Designing a nanobody against a barstar domain protein

The target is a barstar (barnase inhibitor) domain-containing protein from Micrococcales, possibly just one domain of it. The binder is a 113-residue nanobody.

Target sequence: MTTDWIAMPGSPTLEEKSEPYLVRASESGHLRQFLSSAGASVVDVDLGDSTSLVDVVGVLREGLEFPSWCGSGWDAVHDAFPELRAAWPLPLAIVVAGLPKLMAAKPHLALNTVLGLSRLCEEFSIAGDQVLVFYVGDRWDD

Starting nanobody: QVQLVESGGGLVQPGRSLRLSCAASGYKSRISTMAWYRQAPGKQRELVASITSSGITDYADSVKGRFTISRDNGKNTVYLQMNSLKPEDTAVYYCNVQSRNYWGQGTQVTVSS

Computed backbone of the complex, before any changes:
């Protein structure tokens, strides 16, 4: 069986232009409907009150169920990311809440989180698997 | 494996209420987002409501203000309180665990005078 890529949402209701995919909170239900129709597994990660890289990595480790050997930095996340193939049905959508709040409080951490996840998902796509990240929240200033 | 059992469906008159329950068993990890979907004859299954483990909720526009999703993490149970029921709410209602794409067998809700 050939694994096909998920069709990317290009709808104005998602406000997507390219990766990263930014989805208004009011459209979260439509996103979930789309992902369900596409047969994607959905994992929610809530950045909540994260204030450090250790916090961000912590919520990722819990939400994605990384092995206990996964440490607290991006290098550790990178080493654990391939384990997603065994842990989750693919394609996998990671729905991230809380980015606008983090952007307002710690913009460098927020940008590094987006870039870090983008890099990890790109490595999956090179291998022919699909892991996508969607950021759900209210629009922030450019 | 994981099993999801829906209950609480039935036949009711318009304007009445029902409360659906979905109990999850047999899982090995923390259950993340749970959702209710519904499917009427000849229509595609549609999202009704979802709730994350932290309590964040989403609702379809057609049910906002009338339906309330809630969960009891201690019992791994999700509820759908359905008030002010309309004939358009008639469907089979399905419970879903989104992280693993697990589905229940469904419970019939019929709203008819």
């Amino acid at each position: 069986m050939t694994t096909d890529w998920i069709a990317m949402p290009g709808s104005p209701t998602l406000e997507e232009k390219s990766e990263p995919y930014l989805v208004r909170a009011s459209e979260s239900g439509h996103l979930r409907q789309f992902l369900s129709s596409a047969g994607a597994s959905v994992v929610d990660v809530d950045l909540g009150d994260s204030t450090s890289l250790v916090d961000v990595v912590g919520v990722l480790r819990e939400g994605l169920e990384f092995p206990s050997w996964c440490g607290s930095g991006w290098d550790a996340v990178h080493d654990a990311f391939p384990e997603l193939r065994a842990a989750w049905p693919l394609p996998l959508a990671i729905v991230v809440a809380g980015l606008p709040k983090l952007m307002a409080a710690k913009p460098h951490l927020a940008l590094n989180t987006v870039l870090g996840l983008s890099r990890l998902c790109e490595e999956f796509s090179i291998a022919g698997d699909q892991v996508l990240v969607f950021y759900v929240g209210d629009r922030w200033d450019d | 494996q994981v099993q999801l059992v829906e209950s609480g469906g039935g036949l009711v008159q318009p304007g009445r209420s029902l409360r659906l329950s979905c109990a999850a068993s047999g899982y090995k990890s923390r259950i993340s987002t749970m959702a209710w979907y519904r499917q009427a004859p000849g229509k595609q299954r549609e999202l009704v409501a979802s709730i994350t483990s932290s309590g964040i909720t989403d609702y379809a526009d057609s049910v906002k203000g009338r339906f309330t999703i809630s969960r009891d993490n201690g019992k791994n149970t999700v509820y759908l309180q359905m008030n002010s029921l309309k004939p358009e709410d008639t469907a089979v209602y399905y419970c879903n665990v989104q992280s693993r794409n697990y589905w229940g067998q469904g419970t019939q809700v019929t709203v008819s005078s």

The site centres on a target strand running from S41 to D46. Around it lie the target's helix bearing S28, R32 and S36, and its loops bearing L64, E65, W88 and P89. Numbering is sequential along each chain and follows no antibody scheme.

At the start, the nanobody's CDR3 residues Q98 and S99 pair backbone to backbone with target V42, while its R100 forms a salt bridge with target E65. CDR1 and CDR2 meet target D44, and framework Y37 and L47 rest on the helix. All structures and binding effects here are computed estimates, not measurements.

1. The predicted outcome of I56→E, made on the starting design, is a large loss of binding. In CDR2, I56 only grazes target D46, and with glutamate there the nanobody has no reliable placement. Repulsion between two neighbouring carboxylates is a plausible cause. The starting design remains the current lead.

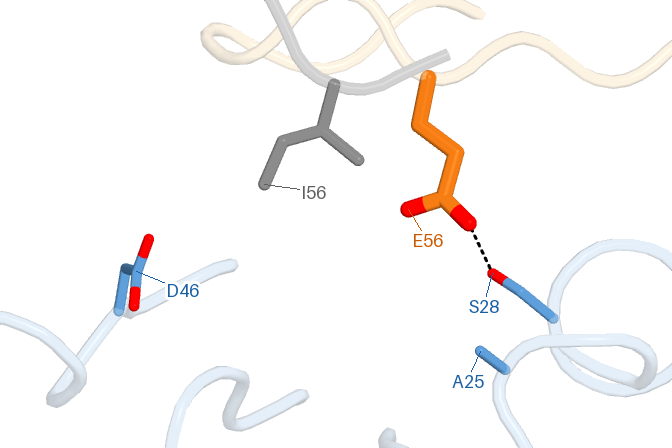
I56→E near target S28 and D46, with the old side chain gray, the new one orange and target residues blue. Throughout, dashed lines are the polar contacts of just the one model drawn; the text goes by what most predictions agree on, which may be fewer bonds.

2. With the current lead as the baseline, S29→G raises predicted affinity. This CDR1 serine hydrogen-bonds to target E65, whereas glycine makes no lasting contact. Elsewhere, binder L47 and D58 gain packing against target R32. A more flexible loop may let the nanobody settle better on the helix, outweighing the lost bond. The mutation is carried forward.

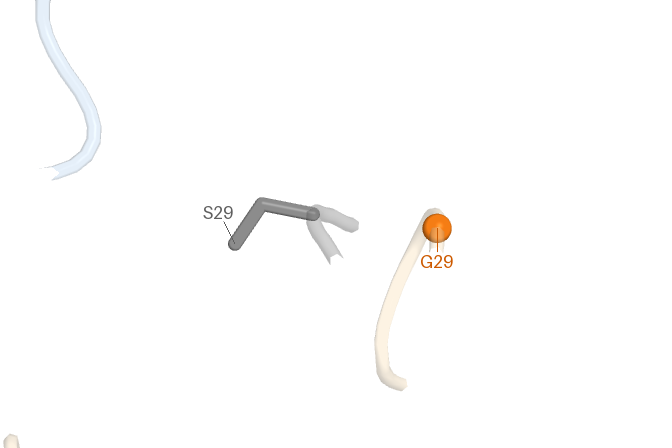
S29→G, with the old binder laid onto the new pose and no target residue near enough to draw.

3. With Y27→W + S54→N + Y59→G + N101→Y applied, modelled binding is greatly reduced. In the lead, binder Y27, S54 and N101 hydrogen-bond to target E65, D46 and S41 respectively, while binder Y59 has no stable contact. The candidate finds no convincing pose. Disturbed polar contacts across the CDRs could be responsible, as could a glycine that loosens the fold, but the effects cannot be separated.

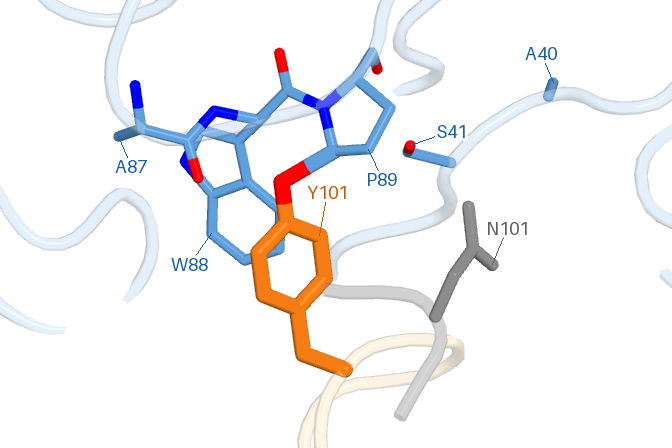
N101→Y beside target A40, S41 and W88.

4. At a glance, Y27→R + T52→I + S99→P + R100→A seems to hurt predicted binding. Isoleucine preserves the packing on target D44, but R27 drops the hydrogen bond to target E65. Proline, which has no amide hydrogen, gives up the pairing with target V42 and bonds to target S41 instead. Alanine loses the arginine's hold on target E65, A87 and W88, and binder D58 loses its salt bridge to target R32. The CDR3 changes are likely suspects, though neither is isolated.

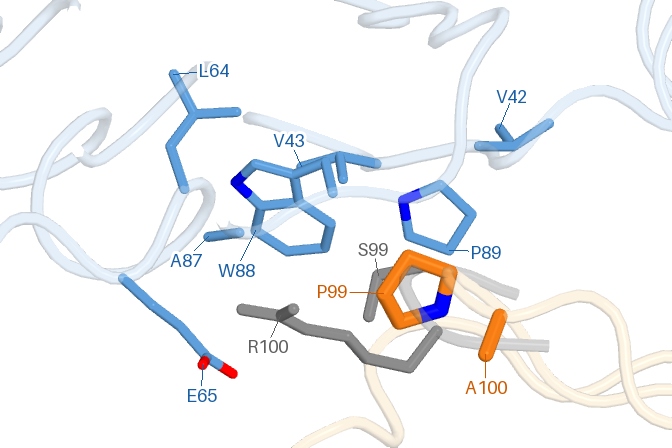
S99→P + R100→A with target V42, E65, A87 and W88.

5. Should T33→F be adopted, the target is expected to be held about equally tightly. This CDR1 position trades a hydrogen bond to target D44 for ring packing against target R32 and D44. The pose shifts, so CDR2 gains bonds to target D46 while binder Y27, Y37 and L47 lose contacts. Gains and losses appear to cancel, and the lead keeps threonine.

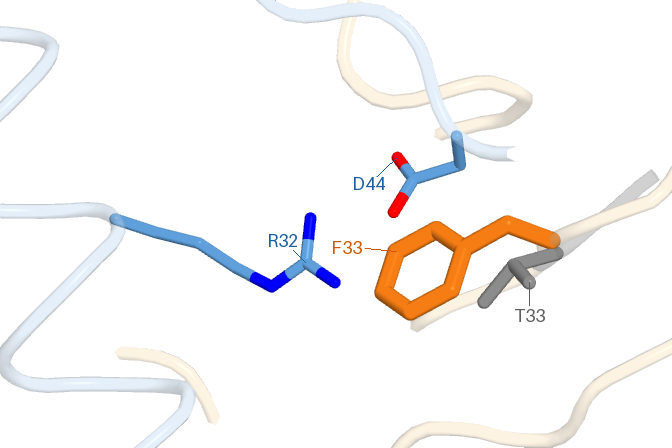
T33→F with target R32 and D44, the old binder laid onto the new pose.

6. The I31→S + D58→A variant shows improved binding in the prediction. In CDR1, I31 has no steady partner, and serine only brushes target E62, G63 and E65. In CDR2, alanine surrenders the aspartate's salt bridge to target R32 and hydrogen bond to target S28, keeping only packing on the latter. The contacts do not explain the gain, although replacing an unused hydrophobic side chain may help. Both mutations enter the current lead.

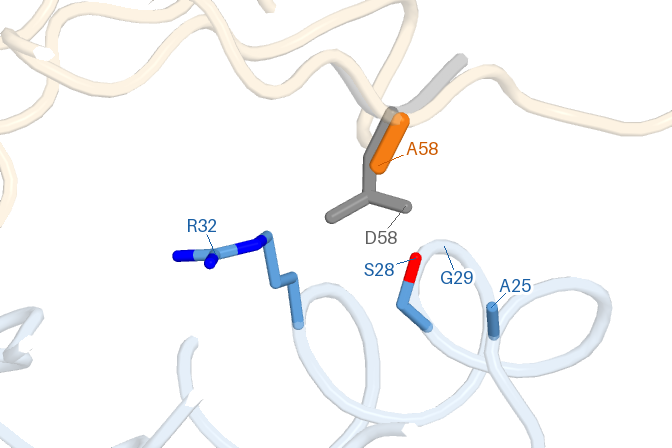
D58→A facing target S28, G29 and R32.

7. The computed outcome of S50→M + T52→L + T57→I + R100→K is a severe loss of binding. In the lead's CDR2, S50 hydrogen-bonds to target R32, T52 lies against target D44, and T57 skims target S28. The candidate cannot be placed with confidence. Greasier side chains may suit this charged patch poorly, and lysine, though still positive, may not reproduce arginine's contacts with target E65, A87 and W88.

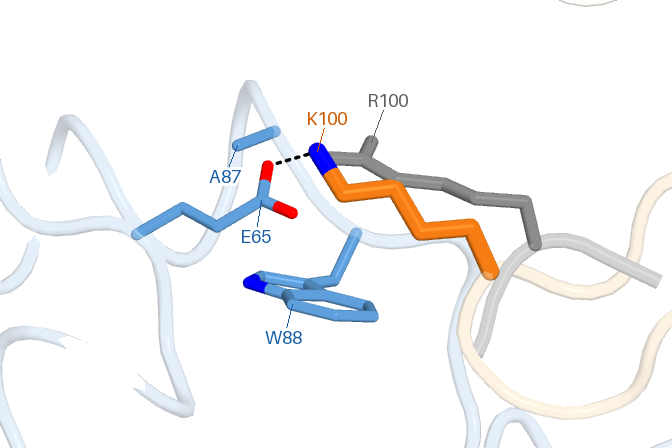
R100→K with target E65, A87 and W88.

8. Relative to the current lead, S99→Y lowers predicted affinity. Tyrosine keeps the backbone pairing with target V42, spreads over target V43, L64 and P89, and hydrogen-bonds to target E65. However, binder positions 99 and 100 both leave target W88, and binder S54 loses its bond to target D46. Accommodating the ring in this setting apparently costs more than its contacts return.

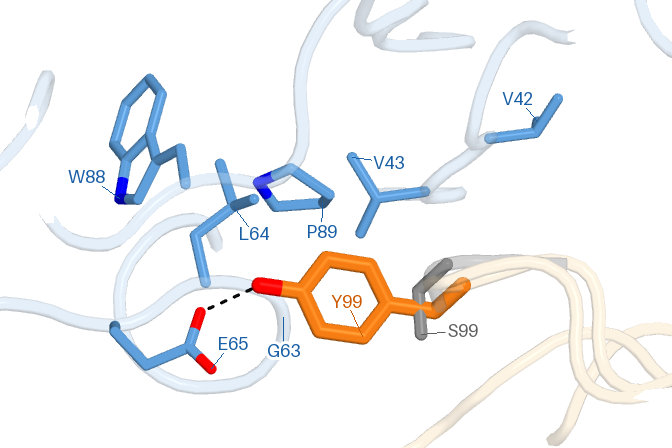
S99→Y among target V43, L64, E65 and P89.

9. With S54→Y + S99→Y applied, binding is predicted to be reduced. Y54 replaces a hydrogen bond to target D46 with packing along target D44, V45 and D46, while Y99 reaches target L64, P89 and L92 and bonds to target E65. Across the interface, binder L47, A58 and D61 lose contacts with target Q33, S28 and H30 respectively. The rings may gain their surface at the helix's expense. The lead is unchanged.

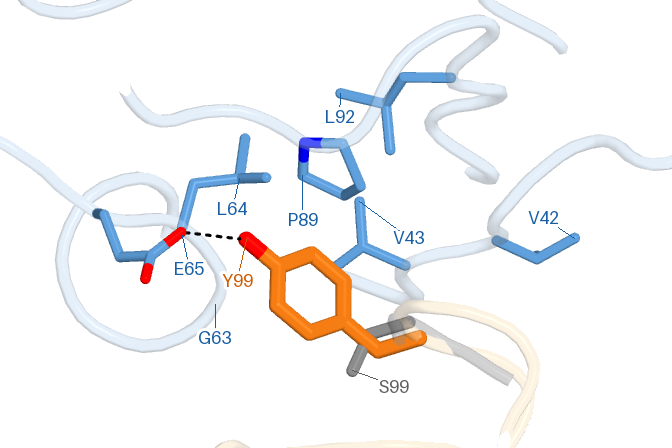
S99→Y with target L64, E65, P89 and L92.

10. On a quick reading, I56→P + Q98→R + S99→I + N101→S seems to hurt modelled binding badly. Binder I56 and N101 touch the target only lightly, but Q98 and S99 pair with its strand, and Q98 also hydrogen-bonds to target R32. No dependable pose emerges. Arginine at 98 could repel target R32, and proline could distort CDR2, but neither idea is tested alone.

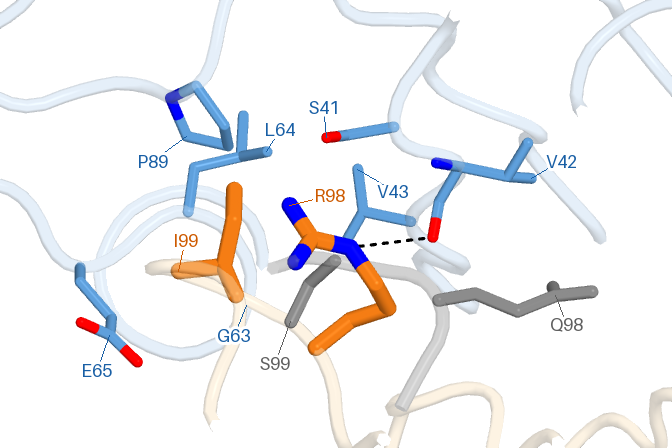
Q98→R + S99→I along target S41, V42 and V43.

11. Should S54→Y be adopted alone, the target is expected to be held more weakly. The serine's hydrogen bond to target D46 gives way to packing on target V45 and D46, with no gain elsewhere. In this version of CDR2, a small hydroxyl aimed at a carboxylate seems worth more than a ring lying over it.

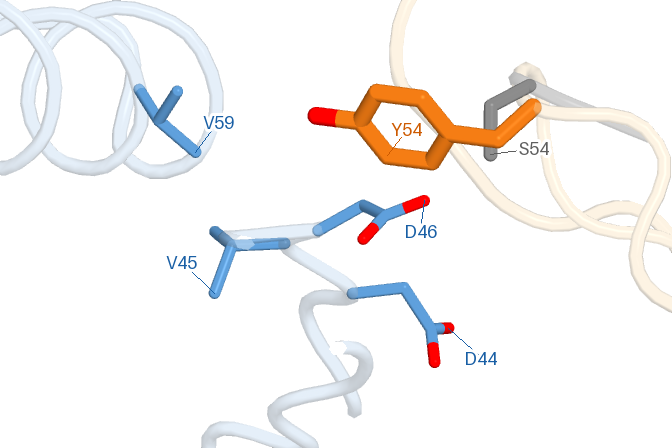
S54→Y beside target D44, V45 and D46.

12. The S50→D + S54→N + S99→N + R100→L variant shows sharply reduced binding in the model. The original residues engage target R32, D46, V42 and E65 in that order, so much of the interface changes at once, and no trustworthy pose results. Leucine cannot form arginine's salt bridge, which may contribute. Offering target R32 an aspartate does not rescue the combination.

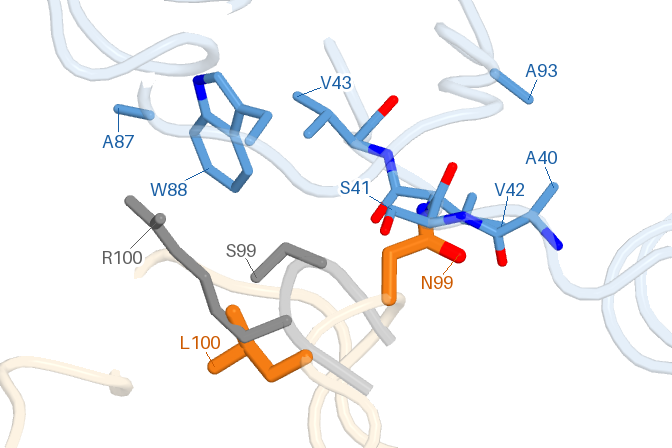
S99→N + R100→L near target V42, A87 and W88, the variant laid onto the earlier design's pose.

13. The predicted outcome of A58→L + R100→H is a large drop in binding. Leucine extends alanine's packing from target S28 to target G29 and R32. Histidine rests on target W88 and P89, but lacks the salt bridge to target E65 and the bond to the backbone of target A87. Binder S50 and S54 also lose their hydrogen bonds. Added packing seems a poor exchange for these polar contacts.

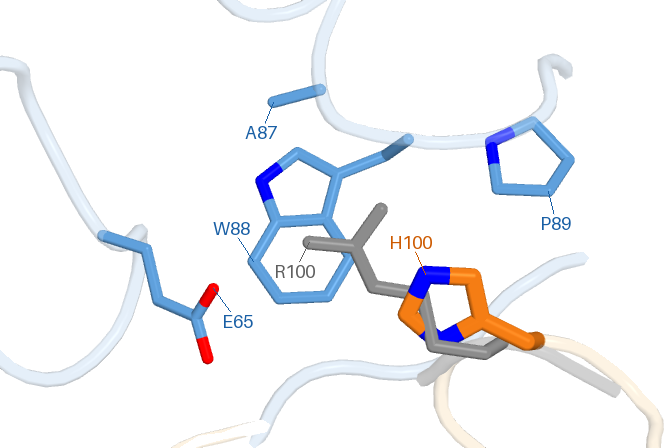
R100→H with target E65, A87, W88 and P89.

14. Against the current lead, T52→N greatly lowers computed affinity. Threonine sits against target D44, and asparagine leaves the complex without a well-defined pose. A single mutation pins the effect on this position. Threonine's branched side chain may supply a fit, or a support for CDR2, that asparagine cannot.

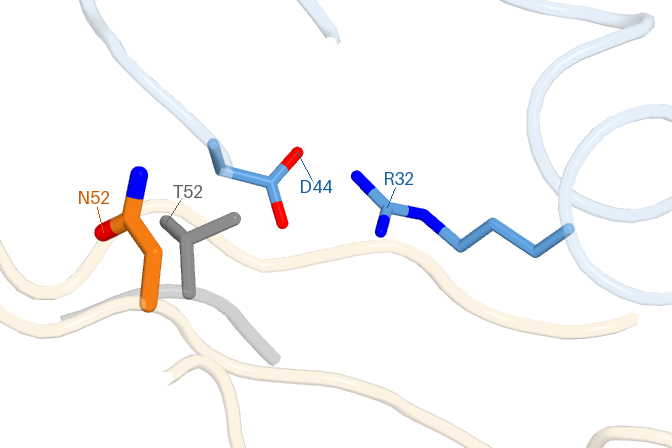
T52→N near target R32 and D44.

15. With S32→H + T33→S + S50→G + T57→Q applied, predicted binding is much reduced. Binder T33 and S50 hydrogen-bond to target D44 and R32, while binder S32 and T57 just reach target E65 and S28. The candidate has no credible docking position. Trimming central residues while enlarging peripheral ones may spoil the fit, though no single mutation can be blamed.

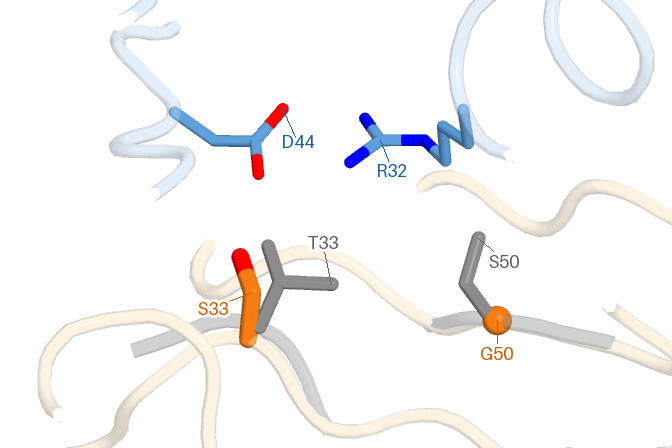
T33→S + S50→G with target R32 and D44, the variant laid onto the earlier design's pose.

16. At first look, S53→G + S54→Y + I56→S + S99→Y seems to help predicted binding. Y54 trades the serine's hydrogen bond for packing along target D44 to D46. Y99 leaves target W88 for target L64, P89 and L92, still paired with target V42. Neither G53 nor S56 makes a lasting contact, yet they are all that separates this design from candidate 9, so one or both make the difference. The two candidates lose the same helix contacts, so those losses alone cannot explain the earlier result. Perhaps a more flexible, less crowded CDR2 accommodates Y54 with less strain. All four mutations join the current lead.

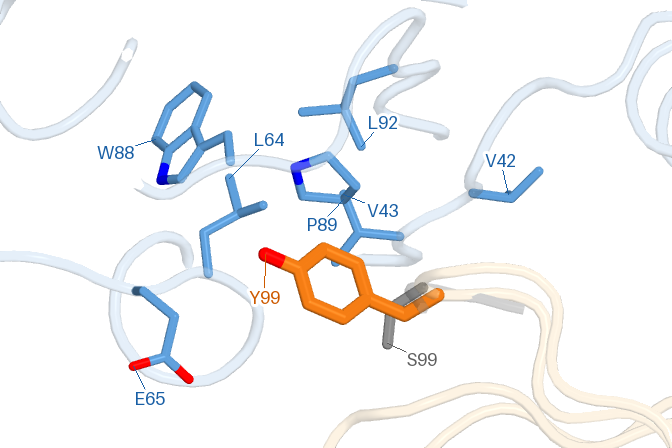
S99→Y among target V42, L64, P89 and L92.

17. The R100→M variant shows far weaker modelled binding. In the current lead, R100 no longer forms a steady salt bridge, but it bonds to the backbone of target A87, lies on target P89, and uses its own backbone to bond to target S41. With methionine, the placement becomes unreliable. Length and hydrophobic surface seem insufficient, which suggests that the guanidinium group matters.

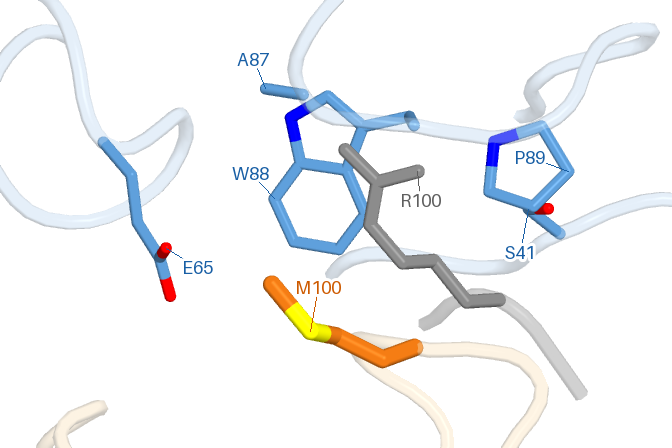
R100→M with target S41, A87 and P89.

18. The expected outcome of R30→Y + S31→G + S50→Y + Y54→I is a heavy loss of binding. The two CDR1 positions make little or no contact before or after. Y50 keeps a hydrogen bond to target R32, packs against it and adds a bond to target S28, but I54 covers only target D46. Binder L47 leaves target R32, and binder N101 loses its bond to the backbone of target A40. Reduced strand coverage and crowding near the helix are possible causes. The lead stands.

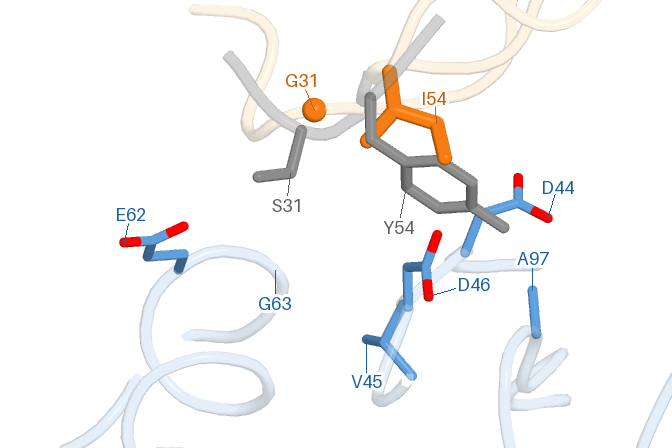
S31→G + Y54→I with target D44, V45, D46, E62 and G63.

The best design overall is candidate 16, which carries S29→G + I31→S + S53→G + S54→Y + I56→S + D58→A + S99→Y. It is predicted to bind far better than the start, with moderate confidence in the modelled interface.

Final nanobody: QVQLVESGGGLVQPGRSLRLSCAASGYKGRSSTMAWYRQAPGKQRELVASITGYGSTAYADSVKGRFTISRDNGKNTVYLQMNSLKPEDTAVYYCNVQYRNYWGQGTQVTVSS

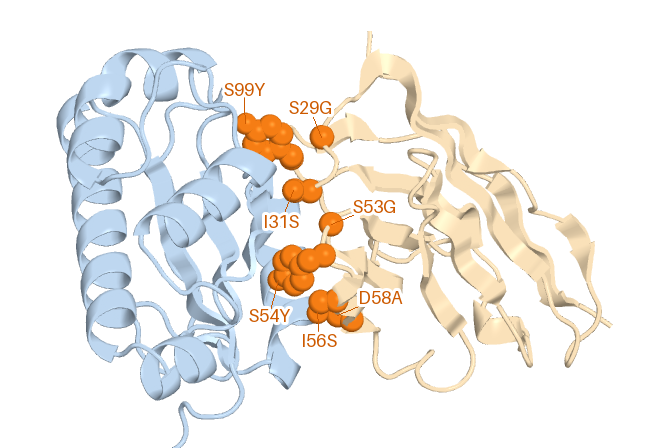
The final complex, with the target pale blue, the binder pale orange and side chains that differ from the start as orange spheres.

What does this target want from a binder? The predictions favor a CDR3 whose positions 98 and 99 pair with the backbone of target V42, with glutamine at 98 reaching target R32 and arginine at 100 beside target A87 and P89. They favor small hydroxyl-bearing residues, binder T33, S50 and T52, opposite target R32 and D44, although position 33 tolerates phenylalanine. Framework Y37 and L47 supply packing on the helix.

Tyrosines at binder 54 and 99 cover the target's strand and its hydrophobic L64, P89 and L92 patch, but are favored here only alongside binder G53 and S56. Small residues also do well at the edges, with glycine at binder 29 and the pair of serine at 31 and alanine at 58.

The predictions argue against glutamate at binder 56, asparagine at 52 and replacing R100, although only methionine is tested there alone. Every candidate that changes binder S50 also fares badly, always in combination. Overall, they favor keeping the polar core intact and pairing new aromatic bulk with smaller neighbours in CDR2.